The target is zinc carboxypeptidase A 1 from Strongyloidea, in a sequence that may be one domain of the protein.

Target sequence: MLLWLVCTYLSLVTASVDDARLDDNGPFKVFRVVPTTEVQLKKMIAMFETAKGDDADFWHAPSVVNNTVDVMVSPSFTEKFSNFLKEHGYPYQIAIEDLKKNVCSSS

Starting binder, a minibinder of 68 residues: DEFEEAYRAALREFEDPEARRRLRKMRRKYRRLKSKSARRRAAYRLYGFIYALRRNPGKAELLRNFAQ

Modelled complex:
């Protein structure tokens, strides 16, 4: 009786928490970032040159101030990438919250 | 398999020969992968390519991979 209630609770909580707390199993996102200064552009180029495909992937090399840069970001890197953008004053939006859903229309 | 479904749908959506060639290459690479993590990353490379093609129709040869 008690074990059943705990298992039911854990299943419900685990399903919700796992979706909210997923590291490598969470959604990949697409950030749309605009470097508005030469300093911001150079920092983004440095990230493009040093980023591994495991954390962030760039559509094109960032090359021009005020041009949009699309970055595909893994779920485990999303928080660090977002904090980096905020700390350095990049205007950005999350264009795609769940890349798989956007492309496949299932989740 | 979700990768295979997305792959087949992409082949129906994009008729550009270069886009189809790259899709087939991605599928071959995916099929050789054994780990769940590697397969997941290959799936996201496919999704990223599909997204990029939709934003740049007919320009597959102009697109760089999101990941090498």
């Amino acid at each position: 009786m008690l074990l059943w209630l705990v298992c039911t609770y854990l299943s419900l909580v685990t399903a919700s928490v796992d979706d909210a707390r997923l590291d490598d199993n969470g959604p990949f996102k697409v950030f749309r970032v605009v470097p508005t200064t030469e300093v911001q552009l150079k920092k983004m180029i440095a990230m493009f040159e040093t980023a591994k495909g495991d954390d962030a992937d760039f559509w094109h090399a960032p090359s021009v101030v005020n041009n949009t840069v699309d970055v595909m970001v893994s779920p485990s890197f999303t928080e660090k990438f977002s904090n980096f953008l905020k700390e350095h004053g990049y205007p950005y939006q999350i264009a795609i919250e769940d890349l798989k859903k956007n492309v496949c229309s299932s989740s | 398999d979700e990768f295979e479904e997305a792959y087949r749908a992409a082949l129906r959506e994009f008729e550009d020969p270069e886009a189809r060639r790259r899709l087939r290459k991605m599928r071959r690479k995916y099929r050789r992968l054994k780990s769940k993590s590697a397969r997941r990353r290959a799936a996201y490379r496919l999704y990223g390519f599909i997204y990029a093609l939709r934003r740049n129709p007919g320009k597959a040869e102009l697109l760089r991979n999101f990941a090498q």

Every structure and every effect below is computed, not measured; each effect rests on how a structure prediction model judges the interface.

Take R54V + A67R first, made on the starting binder. R54 sits in helix 3 and only grazes target N102 and V103. A67, in helix 4, has similarly light contact with target G53 and D57. For this binder, R54V + A67R is predicted to hinder binding, so the starting binder remains the working design. The model settles on no reliable placement for this mutant, which leaves no new contacts to read. One edit removes a positive charge and the other adds one, and the pair can't tell us which matters more.

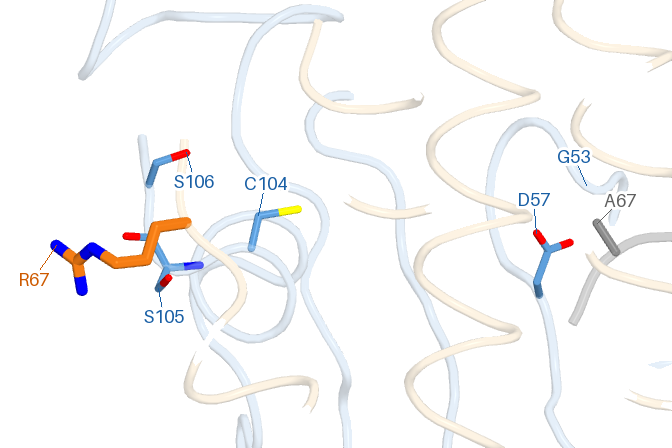
Close-up of A67R, laid onto the earlier design's pose, with the old side chain in gray, the new one in orange and target residues including G53 and D57 in blue. Here and below, any dashes link polar atoms that lie close in one sampled model; the text follows the consensus of the predictions, so the two can differ.

Next comes Y51S, a single edit in helix 3. In the working design, Y51 hydrogen-bonds to target R32 and lies against target W59, I96 and L99. Predicted outcome for Y51S: no change in affinity. The edit is not carried forward. S51 reaches W59, I96, L99, N102 and V103 only lightly, and binder R41 no longer rests against target D54. Serine is much smaller than tyrosine, so thinner contact makes sense, but the contacts don't explain why the prediction holds level.

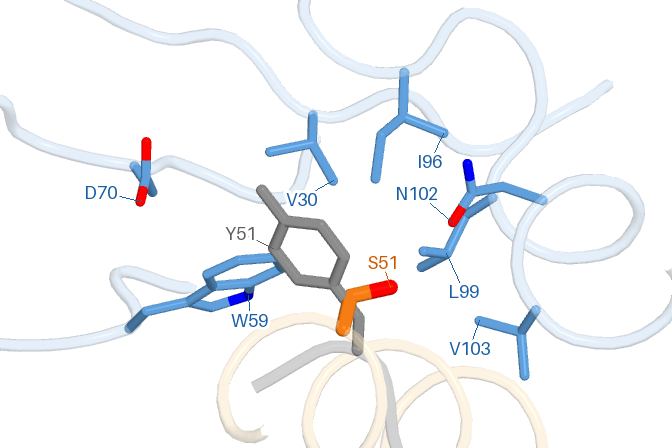
Close-up of Y51S, with target residues including W59, I96, L99 and V103.

The next mutant combines R41D + R54M + L63I. R41, in helix 3, forms a salt bridge with target D54, hydrogen-bonds to that residue's backbone and lies against it. R54 has slight contact with target N102 and V103, while L63 in helix 4 just reaches target W59. Binding to the target after R41D + R54M + L63I is predicted to be reduced, tentatively, and the working design stays as it was. No trustworthy pose comes out. A likely contributor is charge: D41 would put a negative side chain where a positive one had paired with an acidic target residue. The other two edits may share the blame.

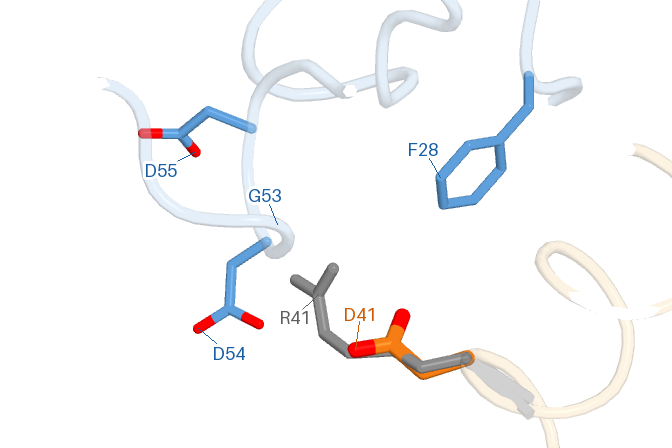
Close-up of R41D, laid onto the earlier design's pose, with target residues including G53 and D54.

Now R40Q + R55D + R64M. R40, in helix 3, hydrogen-bonds to the backbone of target D24 and rests on target N25. R55, also in helix 3, has a salt bridge with target D70 but sits near the like-charged target R32. R64, in helix 4, lightly meets target W59. Computed for R40Q + R55D + R64M: unaltered binding to the target. The starting binder is still the working design. The whole pose moves. Q40 now brushes target L22, D55 brushes R32, and M64 has no lasting target contact. Binder K59 comes close to R32, positive beside positive, and Y51 leaves target L99. These losses alone don't explain a level result.

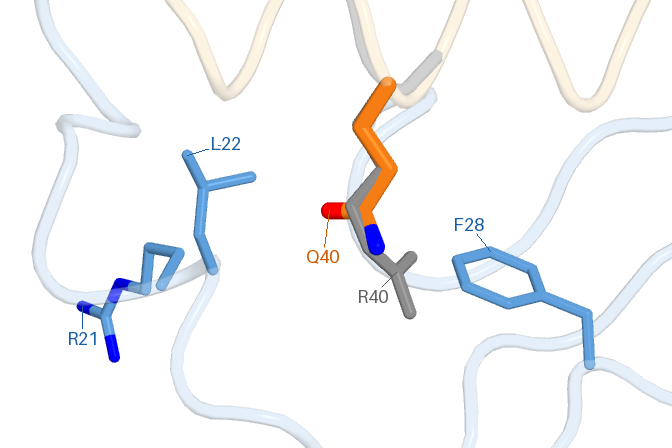
Close-up of R40Q, with the old binder laid onto the new pose and target residues L22 and F28 among those drawn.

Y7F + N65H pairs two helices. Y7, in helix 1, has no lasting contact with the target; N65, in helix 4, lightly touches target F58 and W59. For this binder, Y7F + N65H is predicted to help binding, and the mutant becomes the working design. Neither F7 nor H65 holds a steady target contact. Elsewhere, binder E2 now rests against target K100, its salt-bridge partner. That is a modest gain between opposite charges, and it doesn't fully explain the result. The credit belongs to the pair, not to either edit.

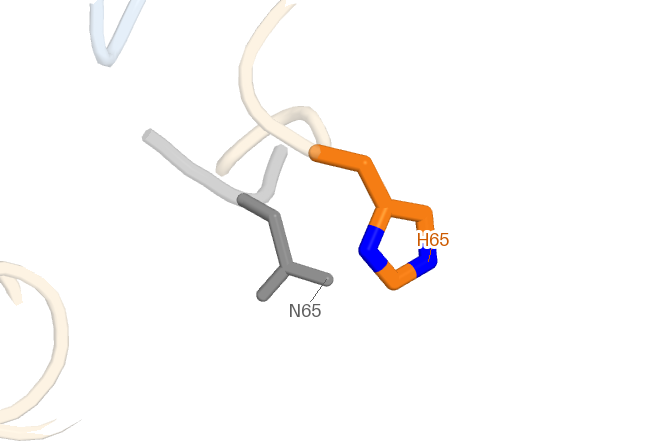
Close-up of N65H, where no target residue is close enough to be drawn.

A52L is another single edit, in helix 3. A52 already lies against target W59, though alanine offers only a small side chain. Predicted outcome for A52L: a gain of affinity. L52 joins the working design. The new residue keeps the same partner, W59. Some contacts disappear elsewhere: E2 no longer rests on target K100, Y51 leaves target L99, and R55 loses its salt bridge with target D70. The likely reason for the gain is size, since leucine can offer the large aromatic W59 more nonpolar surface than alanine can. Because this edit comes alone, the effect is its own.

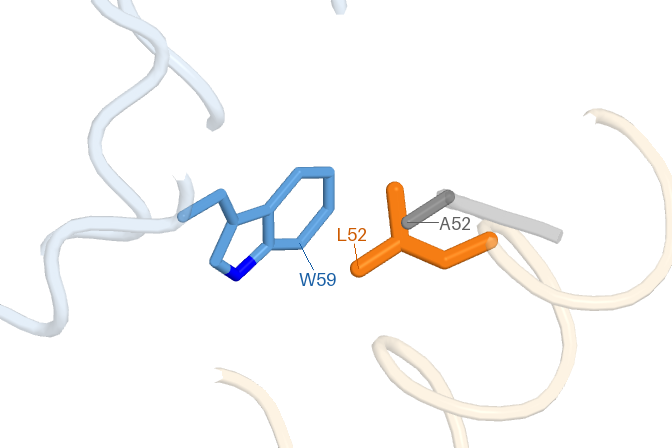
Close-up of A52L beside target W59.

D16E + L53V + L62R brings together three residues away from the target. D16 is in a loop, L53 in helix 3 and L62 in helix 4, and none has a steady contact across the interface. Binding to the target after D16E + L53V + L62R is predicted to be improved, tentatively. All three edits enter the working design. The new side chains don't make lasting target contacts either, and no other contact change stands out. The interface therefore offers no explanation. An effect within the binder itself is possible, but nothing here identifies it.

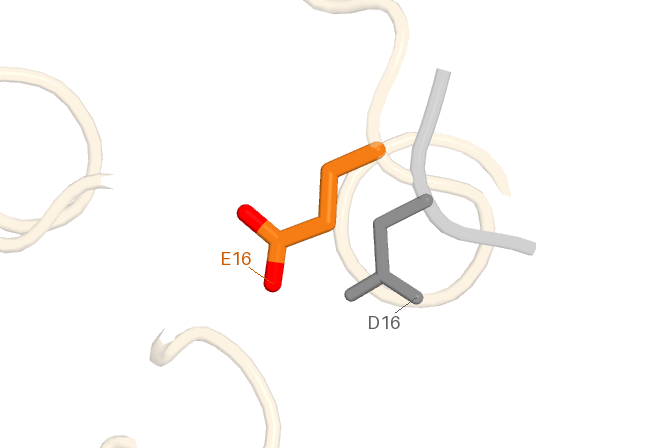
Close-up of D16E, where no target residue is close enough to be drawn.

R40Q + Y51L + L52R returns to helix 3. In the working design, R40 hydrogen-bonds to the backbones of target D24 and G26 and rests on D24. Y51 lies against target W59 and I96, and L52 against W59. Computed for R40Q + Y51L + L52R: much weaker binding to the target. The working design keeps its old residues. The pose shifts, Q40 has no steady target contact, and L51 moves to target L99, N102 and V103. R52 still meets W59, while binder Y47 loses target C104. One plausible cost is the loss of arginine's charge and hydrogen bonds at position 40, but three edits arrive together.

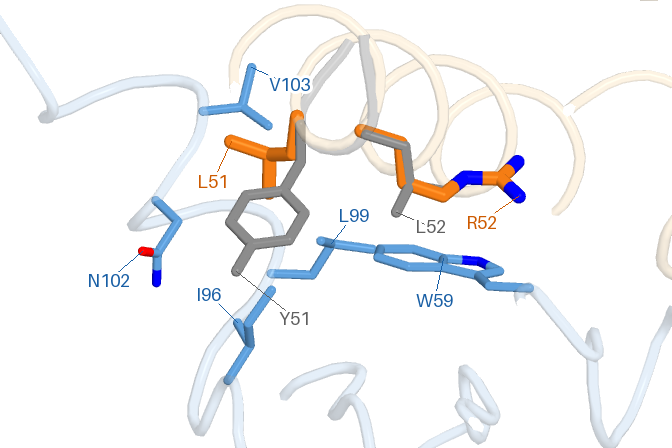
Close-up of Y51L and L52R, with the old binder laid onto the new pose and target residues including W59, L99 and V103.

What if position 40 stays positive? The mutant is R40K + R54Q + R55Y, all in helix 3. R40 makes the same contacts with target D24 and G26 as before. R54 now hydrogen-bonds to the backbone of target V103, and R55 sits near target R32, positive beside positive. For this binder, R40K + R54Q + R55Y is predicted to hinder binding strongly, so none of it is kept. The new pose is too uncertain to interpret. Lysine preserves R40's charge, so charge at that position evidently isn't enough to rescue this combination. The separate contributions remain unknown.

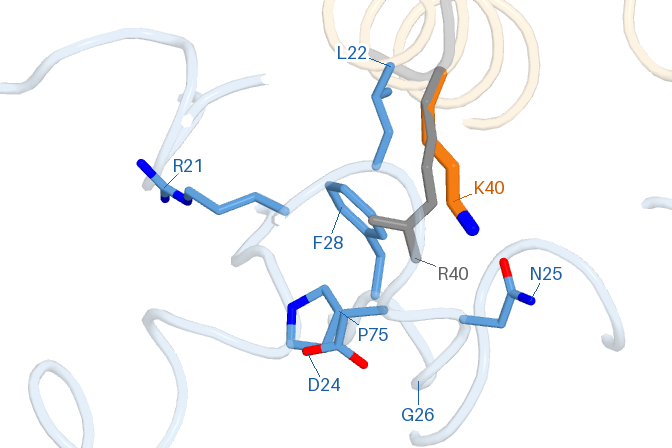
Close-up of R40K, laid onto the earlier design's pose, with target residues including D24, N25 and G26.

R22L + K25A changes two positive residues in helix 2, neither in steady contact with the target. Predicted outcome for R22L + K25A: a gain of affinity. This mutant is the new working design. L22 and A25 still don't touch the target in any lasting way, but the pose shifts. Binder R45 now rests against target D57, and binder H65 hydrogen-bonds to the backbone of target W59. The R45 contact suits opposite charges, so these new contacts may help. How the helix 2 edits lead to them is not clear, nor is the share due to each.

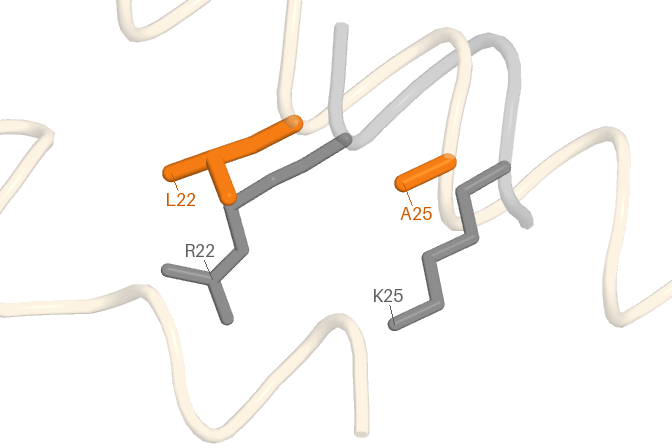
Close-up of R22L and K25A, where no target residue is close enough to be drawn.

Now consider Y51L + R54F, again in helix 3. Y51 lies against target W59, I96 and N102, while R54 hydrogen-bonds to the backbone of target V103. Binding to the target after Y51L + R54F is predicted to be greatly reduced, though the reading is tentative. Y51 and R54 remain in the working design. The model gives no dependable pose, so the new contacts are unknown. Phenylalanine has no polar side-chain group to replace R54's hydrogen bond, which is one likely cost. Y51L may add another.

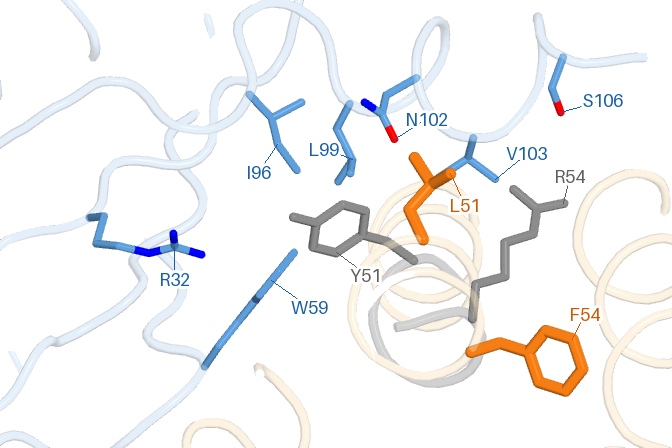
Close-up of Y51L and R54F, laid onto the earlier design's pose, with target residues including W59, I96, N102 and V103.

R40M + R54Q + F66K reaches from helix 3 into helix 4. R40 hydrogen-bonds to the backbone of target D24 and rests on D24 and F28. R54 has its hydrogen bond to the backbone of target V103, and F66 lies against target W59. Computed for R40M + R54Q + F66K: much weaker binding to the target. The working design is unchanged. The pose shifts, M40 only skims target N25, Q54 only skims V103, and K66 loses lasting contact altogether. Replacing aromatic F66 with charged lysine plausibly suits W59 poorly. With all three old contacts weakened, the loss can't be assigned to one edit.

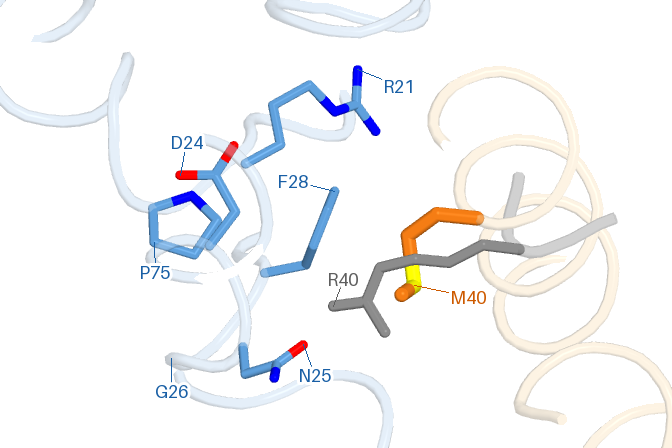
Close-up of R40M, with target residues including D24, N25 and F28.

Y44D tests one helix 3 position by itself. Y44 lies across target F28, M72, L99 and K100, a mostly nonpolar group with one positive residue. For this binder, Y44D is predicted to hinder binding strongly, and Y44 stays. No reliable arrangement emerges for the mutant. Aspartate is smaller, charged and without a ring, so it probably can't replace tyrosine's contact with F28, M72 and L99. Its negative charge might seem welcome near K100, but that possible attraction doesn't rescue the prediction. Here the loss belongs to a single edit.

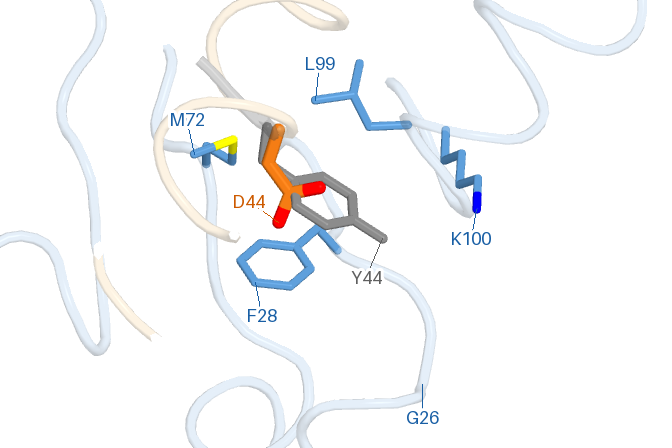
Close-up of Y44D, laid onto the earlier design's pose, with target residues F28, M72, L99 and K100 among those drawn.

Y47I + Y51L replaces two aromatic residues in helix 3 with aliphatic ones. Y47 rests against target L99, K100 and V103; Y51 rests against target W59, I96 and N102. Predicted outcome for Y47I + Y51L: a large loss of affinity. Both tyrosines remain in the working design. The predicted placement is too unsure to supply new contacts. Isoleucine and leucine are nonpolar but lack both the ring and the hydroxyl of tyrosine, so greasiness alone may not be enough here. Which position costs more is left open.

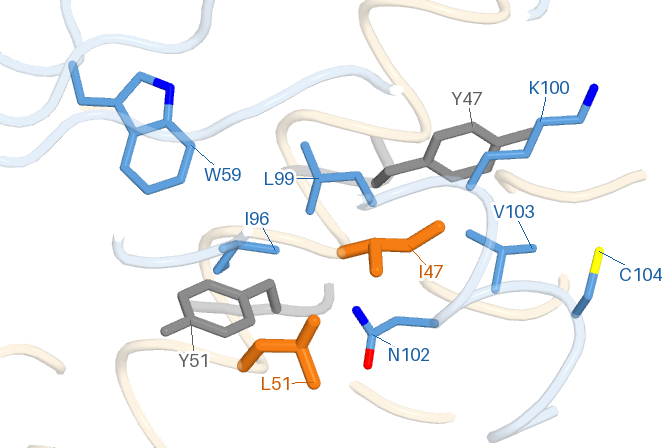
Close-up of Y51L and Y47I, with target residues including W59, I96, L99 and V103.

Would other aromatic residues do? Y44F + Y47W keeps a ring at both helix 3 positions. Y44 lies against target F28, M72, L99 and K100, and Y47 against target L99, K100 and V103. Binding to the target after Y44F + Y47W is predicted to be greatly reduced, again tentatively. The working design keeps both tyrosines. There is no dependable new pose. Phenylalanine lacks tyrosine's hydroxyl, and tryptophan is bulkier, so either difference could matter. Aromatic character by itself doesn't preserve the predicted binding of this pair.

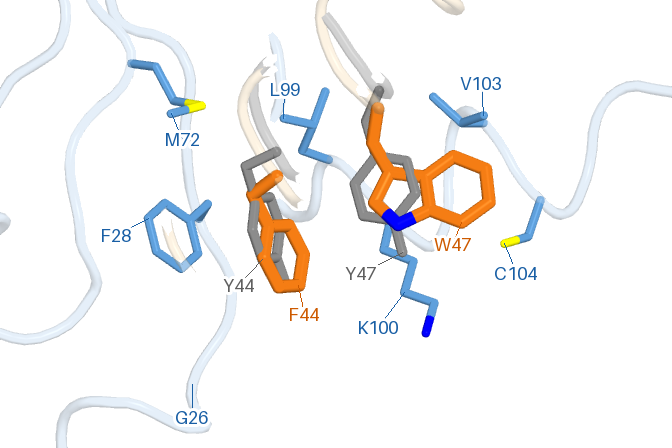
Close-up of Y44F and Y47W, with target residues including F28, M72, L99 and K100.

S37A + A43L + E61S moves away from the direct contacts. S37 and A43 are in helix 3, E61 is in helix 4, and none holds a steady contact with the target. Computed for S37A + A43L + E61S: tighter binding to the target. All three edits enter the working design. A37, L43 and S61 also lack lasting target contacts. Binder R54 now rests against target V103 as well as hydrogen-bonding to its backbone, while Y44 gives up target L99. This exchange doesn't clearly explain the gain, and the three edits share it.

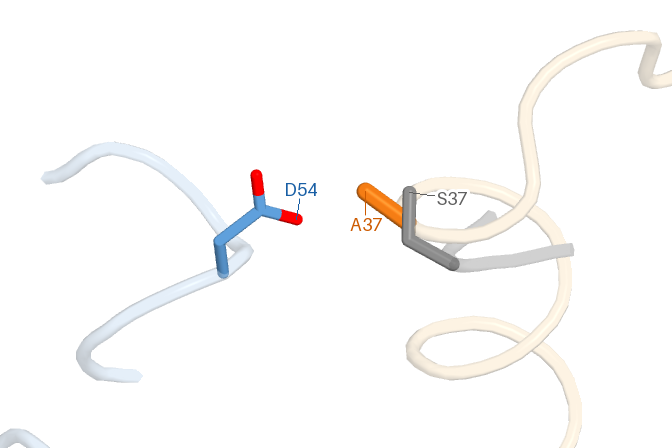
Close-up of S37A, with target residue D54.

R54D isolates the helix 3 arginine that meets target V103 through both its hydrogen bond and its close packing. For this binder, R54D is predicted to hinder binding strongly. The edit is dropped. D54 in the binder now has only faint contact with target L3, and the pose shifts. Other binder residues lose ground too: R40 leaves target F28, Y47 leaves target C104, and I50 leaves target V103. Aspartate is shorter than arginine and oppositely charged, so it is unlikely to replace R54's contacts.

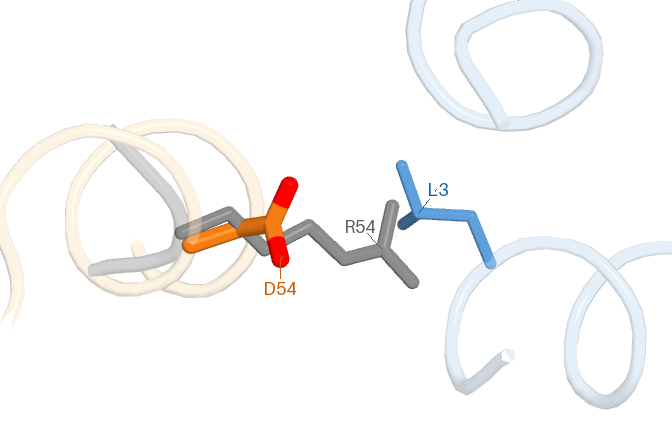
Close-up of R54D, with the old binder laid onto the new pose and target residue L3.

R40E + G48M + L52H makes three changes along helix 3. R40 has a salt bridge with target D24, hydrogen-bonds to its backbone, and rests on D24 and F28. G48 lightly meets target W59 and L99, and L52 lies against W59. Predicted outcome for R40E + G48M + L52H: a large loss of affinity. The working design is kept. E40 only skims target D23 and D24, where like charges probably repel. M48 does gain contact with target W59, D70 and M72. H52 hydrogen-bonds to W59 and rests on W59 and D70, and binder L63 also gains W59. Against that, Y51 loses W59 and N102, and R54 no longer rests on V103. More contact in one area doesn't guarantee a better prediction.

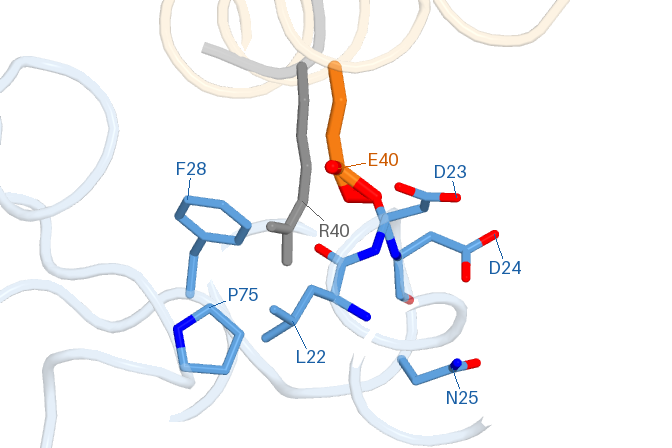
Close-up of R40E, with target residues including D23, D24 and F28.

Y47L + Y51L puts leucine at both tyrosine positions in helix 3. Y47 rests against target L99, K100, V103 and C104, and Y51 against target W59, I96 and N102. Binding to the target after Y47L + Y51L is predicted to be reduced, tentatively, and the tyrosines stay. L47 keeps L99, K100 and V103, but L51 keeps only N102. Binder R41 gains a hydrogen bond to the backbone of target G53 and Y44 regains L99, while I50 and R54 both leave V103. Leucine is smaller than tyrosine and has no ring, which plausibly leaves W59 and I96 less well covered.

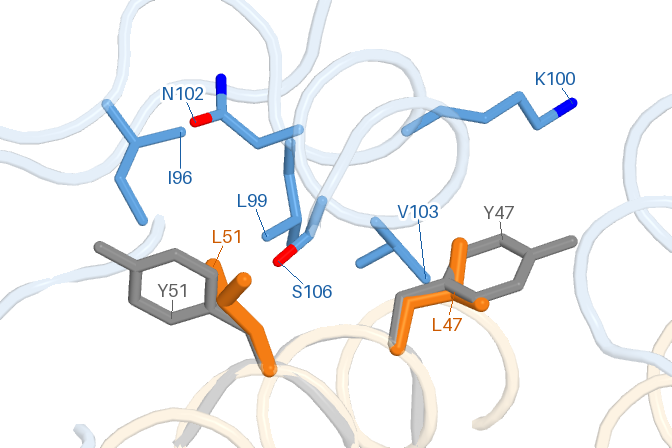
Close-up of Y51L and Y47L, with the old binder laid onto the new pose and target residues including I96, L99, N102 and V103.

The best design overall is the mutant that gained S37A + A43L + E61S, built on the earlier accepted edits. It is predicted to bind far better than the starting binder, and its modelled interface is confident.

Best design: DEFEEAFRAALREFEEPEARRLLRAMRRKYRRLKSKAARRRALYRLYGFIYLVRRNPGKASRLRHFAQ

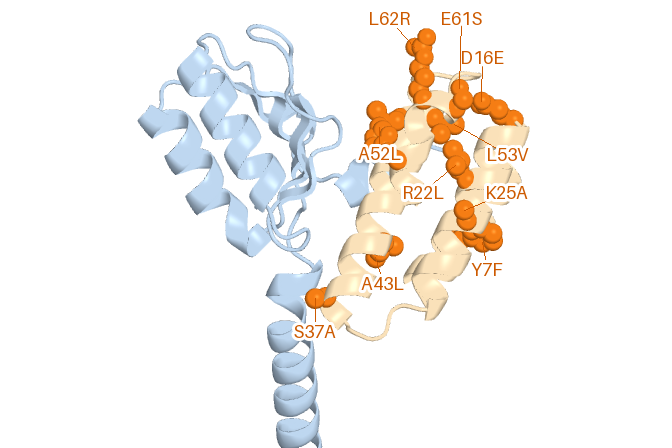
The whole final complex, with the target in pale blue, the binder in pale orange, and side chains that differ from the start as orange spheres.

What does this target want from a binder? The predictions favor a helix 3 that carries most of the interface. Y44 covers target F28, M72 and K100, and Y47 covers L99, K100, V103 and C104. Keep tyrosine at both: Y44D fails alone, and every paired change involving Y47 loses. Y51 calls for more caution. Serine there is neutral in the starting binder, while leucine appears only in losing combinations.

Position 52 favors a nonpolar side chain larger than alanine against target W59, as A52L shows by itself. Arginine and histidine there still reach W59, but both belong to losing combinations. F66 also covers W59, and its only replacement, lysine, comes in a losing group.

Arginine is favored at position 54, beside target V103. R54D is a clear single-edit loss, and every other replacement there also sits in a losing mutant. R40 suits target D24, although its replacements are never tested alone and one glutamine combination is neutral. R41 and R45 face acidic target D54 and D57, so positive charge makes sense there, but their individual value is unproven. Avoid placing negative charge at 44 or 54, and be wary of it at 40 and 41.

Finally, leave room for edits away from the interface. Several groups of them improve the prediction without touching the target, and the contacts don't say why.